Scientist: The target is a DUF190 domain-containing protein from Pseudomonadota.

Target sequence: MTNDILMVRIYLSEADHGKRKTLMQEILTLLQDRHAVQGVTVFRGIAGFGANGEVRADDILRLNVDLPLVIEFFDEPKVAEAAIALLDDIVPGGHIVSWPAKRYGTTALPLKRS

Starting nanobody, numbered sequentially: QVQLQESGGGLVQPGGSLRLSCAASGSLSSNDLVGWYRQVPGKERELVATIRRSGGTYFADSARGRFTISRGNAKNTVYLQMNNLKPEDTAVYYCWSLNPPNRDDETWGQGTQVTVSS

Colleague: Nothing here is measured in a lab; every structure and effect comes from a prediction model.

Scientist: Which way does L98I/P100R/R103L shift predicted affinity?

Colleague: Downward. Binder Arg100 gains a salt bridge to target Asp89, Leu103 trades a graze of target Val79 for contact with Ala36 and Leu86, and Ile98 only brushes the target. These contacts don't explain the drop. The starting design remains our template.

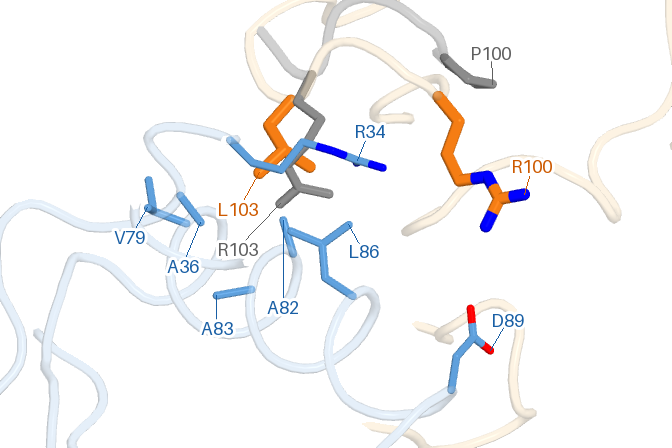
R103L and P100R near target Ala36, Leu86 and Asp89, with old side chains gray, new ones orange and target residues blue. The close-ups each come from a single predicted structure, whose polar contacts are dashed; the text goes by what most predictions agree on, which may be fewer bonds.

Scientist: Is this binder improved by N31I/P100R/P101A?

Colleague: It appears not; predicted binding worsens sharply, and the model cannot place the binder reliably. None of the replaced residues has a steady target contact, though losing both prolines might loosen the CDR3 loop.

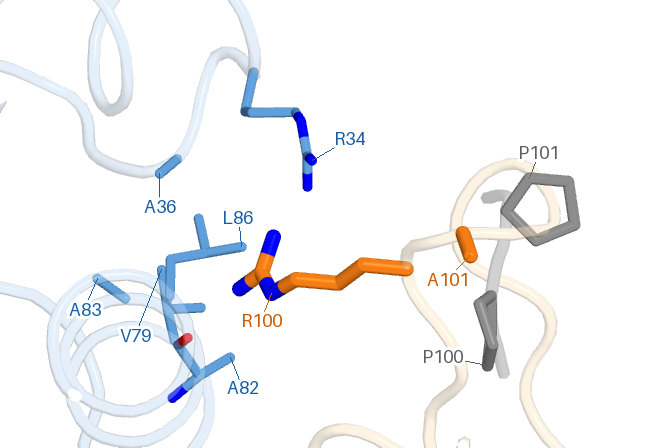
P100R and P101A, overlaid on the template's pose, near target Arg34 and Leu86.

Scientist: Can you tell me whether D32L/L98I improves or worsens binding?

Colleague: It improves it, in the prediction, and becomes the template. Binder Ile98 rests against target Ala82, which Leu98 only grazes, and binder Asn31 now meets target Ala85. Leu32 has no steady contact, but removing a charge beside this nonpolar patch may help.

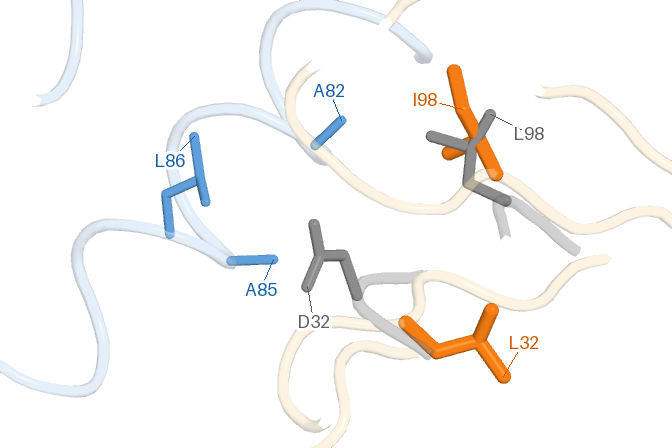
L98I and D32L beside target Ala82, Ala85 and Leu86.

Scientist: What happens to binding in the T50D/Y58T variant?

Colleague: It likely falls a long way, with no dependable pose. The template's Tyr58 lies against target Leu6, Pro77 and Glu81, a span threonine probably cannot cover. Binder Asp50 may also repel Glu81, which Thr50 skims.

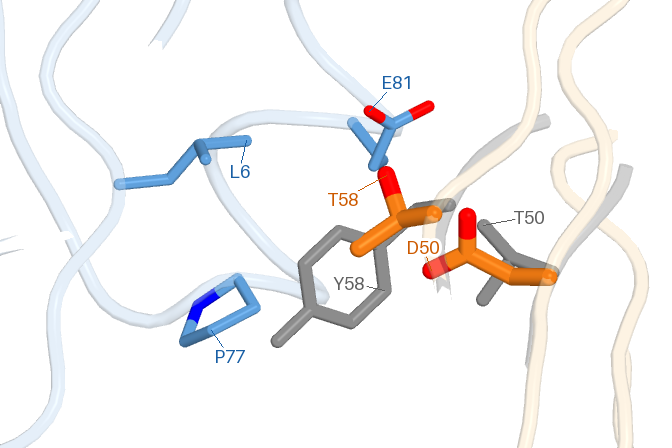
Y58T and T50D, overlaid on the template's pose, near target Leu6, Pro77 and Glu81.

Scientist: Which way does R52K/S54N/Y58N move affinity?

Colleague: Steeply downward, the model predicts, and placement is uncertain. Besides losing Tyr58, the binder loses Ser54, which hydrogen-bonds to target Asp88, and Arg52, which forms salt bridges with Glu81 and Asp88 while covering Ile84 and Ala85. Lysine keeps the charge but lacks arginine's broad, forked tip.

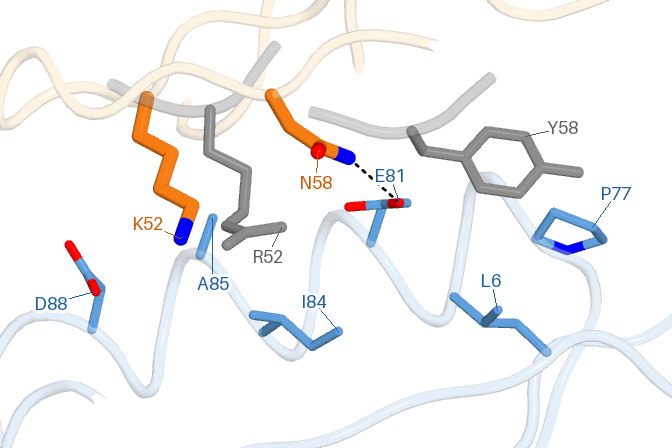
R52K and Y58N near target Pro77, Glu81 and Asp88.

Scientist: Does L33R/S54Q/P101M improve the binder?

Colleague: Apparently not; predicted binding is far worse, without a trustworthy pose. The template's Leu33 sits against target Glu81 and Ala82, where a long, charged arginine may not fit. Its Ser54 bond to target Asp88 and Pro101 contact with Arg34 are also at stake.

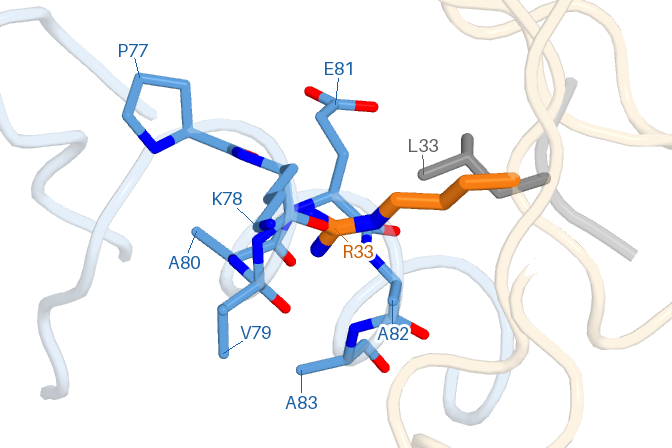
L33R, overlaid on the template's pose, near target Glu81 and Ala82.

Scientist: Is binding better or worse with L33F/R52G/P100N?

Colleague: Much worse, by prediction, and the arrangement is unresolved. Glycine cannot make binder Arg52's salt bridges, phenylalanine may crowd Leu33's spot, and polar asparagine replaces Pro100, which touches target Leu86 in this template.

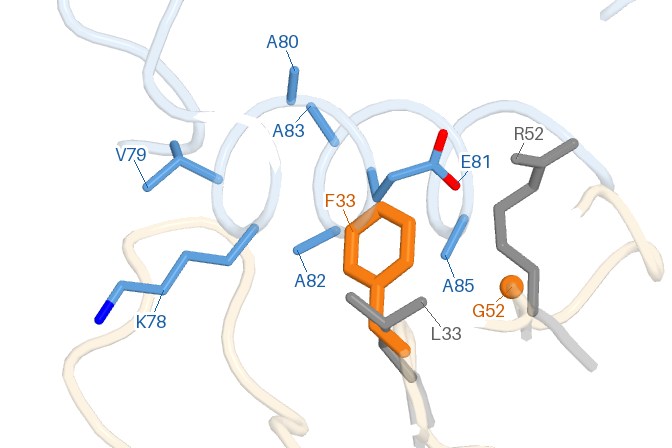
L33F and R52G, overlaid on the template's pose, near target Glu81, Ala82 and Ala85.

Scientist: What happens with W96Q/P100Y?

Colleague: Binding likely drops heavily, with no reliable placement. Binder Trp96 lies against target Lys78, and glutamine offers lysine's long chain much less surface. Tyrosine may also fit poorly where binder Pro100 meets target Leu86.

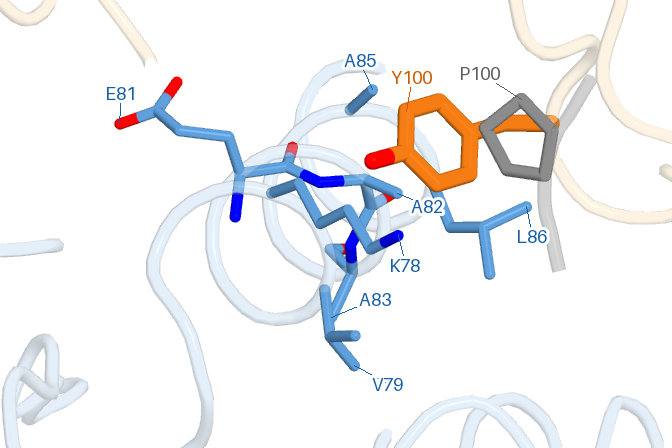
P100Y, overlaid on the template's pose, near target Ala82, Ala85 and Leu86.

Scientist: In which direction does R52A/P101W shift affinity?

Colleague: Far downward in the model, which settles on no clear pose. Alanine gives up binder Arg52's pairing with target Glu81 and Asp88, while bulky tryptophan replaces Pro101 beside target Arg34. Either could be responsible.

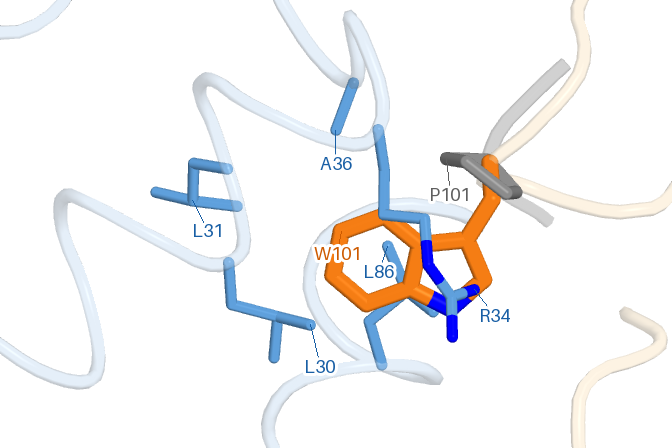
P101W, overlaid on the template's pose, near target Arg34, Ala36 and Leu86.

Scientist: Is L33G/P100V an improvement?

Colleague: It appears not; computed binding is far weaker and the pose doubtful. Glycine removes the binder side chain covering target Glu81 and Ala82. Valine keeps position 100 nonpolar, suiting target Leu86, but lacks proline's backbone restraint.

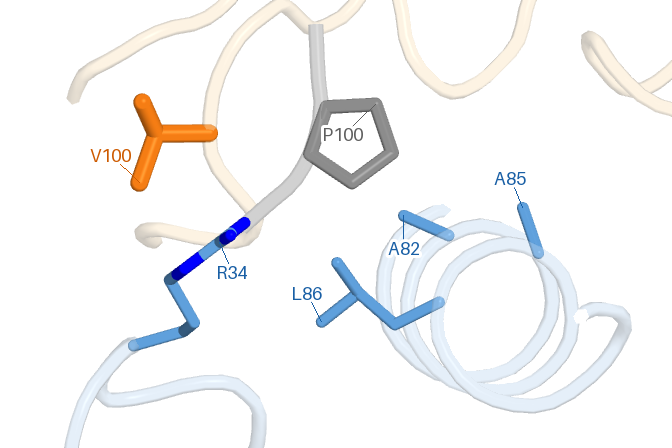
P100V near target Arg34, Ala85 and Leu86.

Scientist: Does N31G/R52K help or hurt?

Colleague: It is predicted to hurt badly, leaving the binder's position uncertain. The template's Asn31 hydrogen-bonds to target Asp89 and the Ala85 backbone, and touches Leu86. Glycine has no side chain for that, and lysine again may not reproduce binder Arg52's bridging.

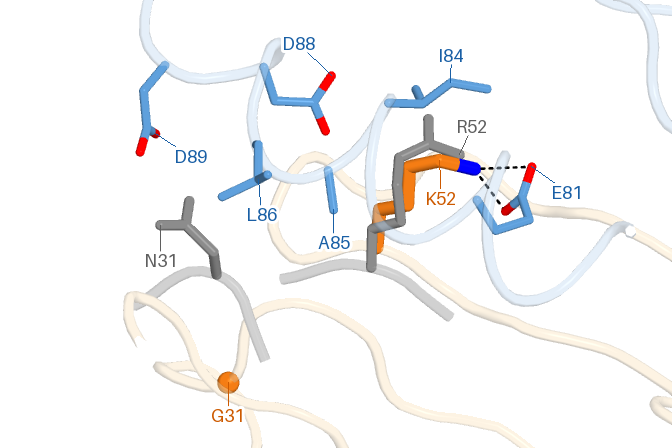
R52K and N31G near target Glu81, Ala85, Asp88 and Asp89.

Scientist: What becomes of binding with P101E/E106K?

Colleague: It likely plunges, and no convincing complex emerges. Binder Glu106 forms a salt bridge with target Lys78, so lysine there would turn attraction into repulsion. Glu101 could in principle pair with target Arg34, but no rescue is apparent.

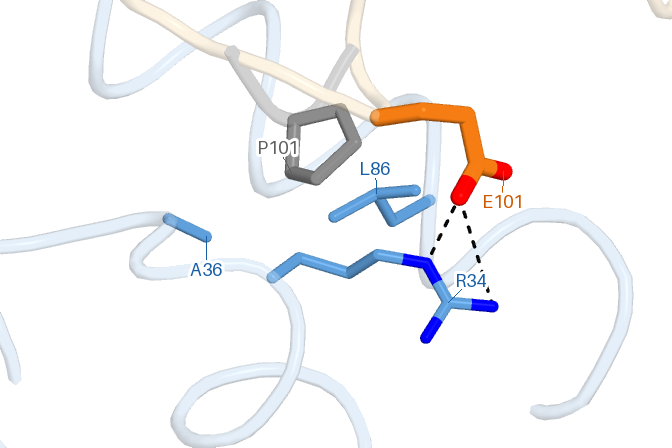
P101E near target Arg34, Ala36 and Leu86.

Scientist: Where does L33G/R52K/Y58S send affinity?

Colleague: Sharply downward, the prediction says, again without a credible pose. The template's Leu33, Arg52 and Tyr58 all meet target Glu81, so changing them together probably dismantles that part of the interface.

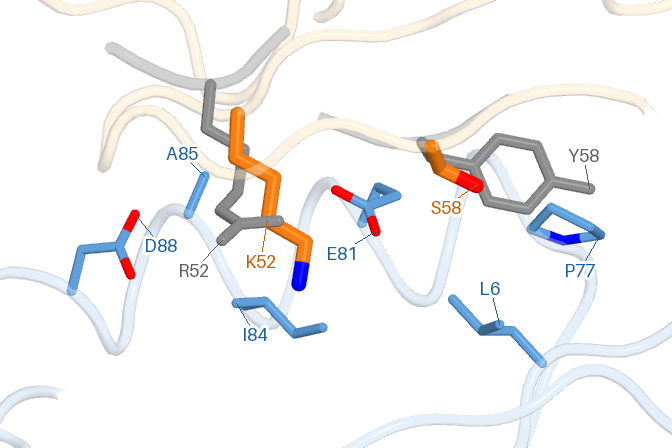
R52K and Y58S, overlaid on the template's pose, near target Pro77, Glu81 and Asp88.

Scientist: Is the binder improved by S54K/R103L?

Colleague: It appears so in the prediction, making this the template. Binder Lys54 hydrogen-bonds to target Asp88's backbone and adds a salt bridge to Asp89. Leu103 leaves target Val79 for Ala36 and Leu86, nonpolar partners that suit it. The pose shifts too: binder Leu32 reaches target Ala85 and Leu86, and Arg53 pairs with Asp89, while Asn31 lets go. Neither mutation alone can take the credit.

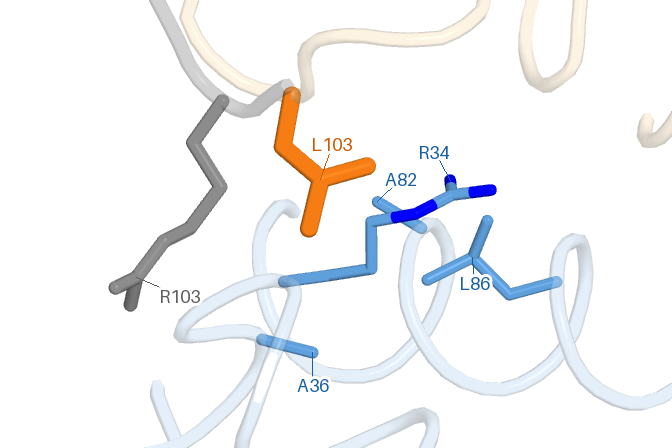
R103L near target Ala36 and Leu86, with the previous binder overlaid on the new pose.

Scientist: Does N31I/K54S/P100R improve or worsen binding?

Colleague: Neither; it looks neutral in the model, so the template stays. Binder Ser54 bonds to target Asp88 but lacks the Asp89 salt bridge, and neither Ile31 nor Arg100 finds a steady partner. As the pose shifts, binder Pro101 takes over target Ala36 and Leu86 while Leu103 moves to Lys78, possibly compensating.

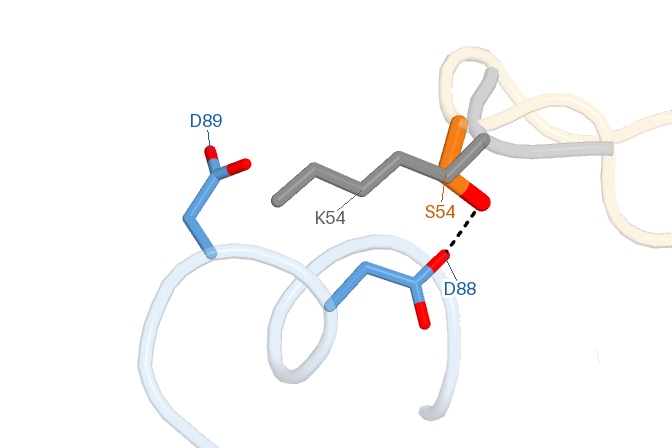
K54S beside target Asp88 and Asp89.

Scientist: What happens with N31I/P100R/P101A on this template?

Colleague: Binding likely goes up, and these mutations are kept. Binder Arg100 forms a salt bridge with target Asp89 and a backbone hydrogen bond to Arg34, and Ile98 gains contact with Lys78. Ile31 has no steady contact, and Ala101, like the proline, only skims Arg34. The same mutations fare far worse on the starting design, so their benefit seems to depend on the intervening changes.

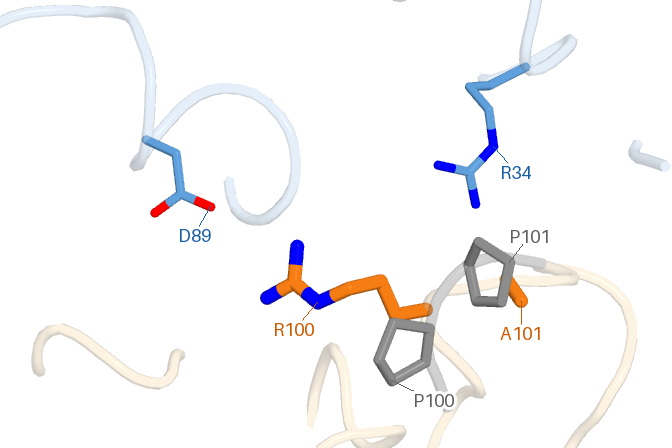
P100R and P101A near target Arg34 and Asp89.

Scientist: Which design is best overall?

Colleague: That one, carrying N31I/D32L/S54K/L98I/P100R/P101A/R103L. Its predicted binding is far better than the start's, and its interface is modelled with confidence.

Final sequence: QVQLQESGGGLVQPGGSLRLSCAASGSLSSILLVGWYRQVPGKERELVATIRRKGGTYFADSARGRFTISRGNAKNTVYLQMNNLKPEDTAVYYCWSINRANLDDETWGQGTQVTVSS

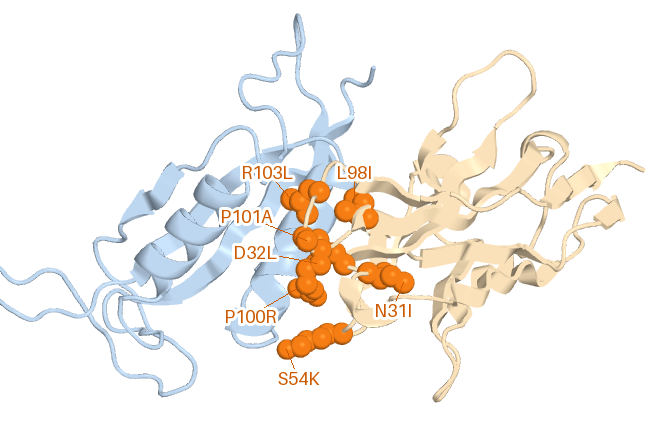
The final complex, with the target pale blue, the binder pale orange and side chains differing from the start as orange spheres.

Scientist: So what does this target want from a binder?

Colleague: The predictions favor positive side chains facing its acidic residues: binder Arg52 between target Glu81 and Asp88, and Arg53, Lys54 and Arg100 around Asp89. Target Lys78 suits the opposite charge, from binder Glu106, with Trp96, Ile98 and framework Leu47 alongside.

They also favor leucines at binder positions 32, 33 and 103 over target Ala82, Ala85, Leu86 and Ala36, and an aromatic Tyr58 across target Leu6 and Pro77.

They argue against replacing binder Leu33, Arg52 (even with lysine), Tyr58 or Trp96, or reversing Glu106's charge, although each of those changes comes with others, so blame is inferred. And a new salt bridge is not enough by itself: binder Arg100 reaches target Asp89 in both a worse design and the best one.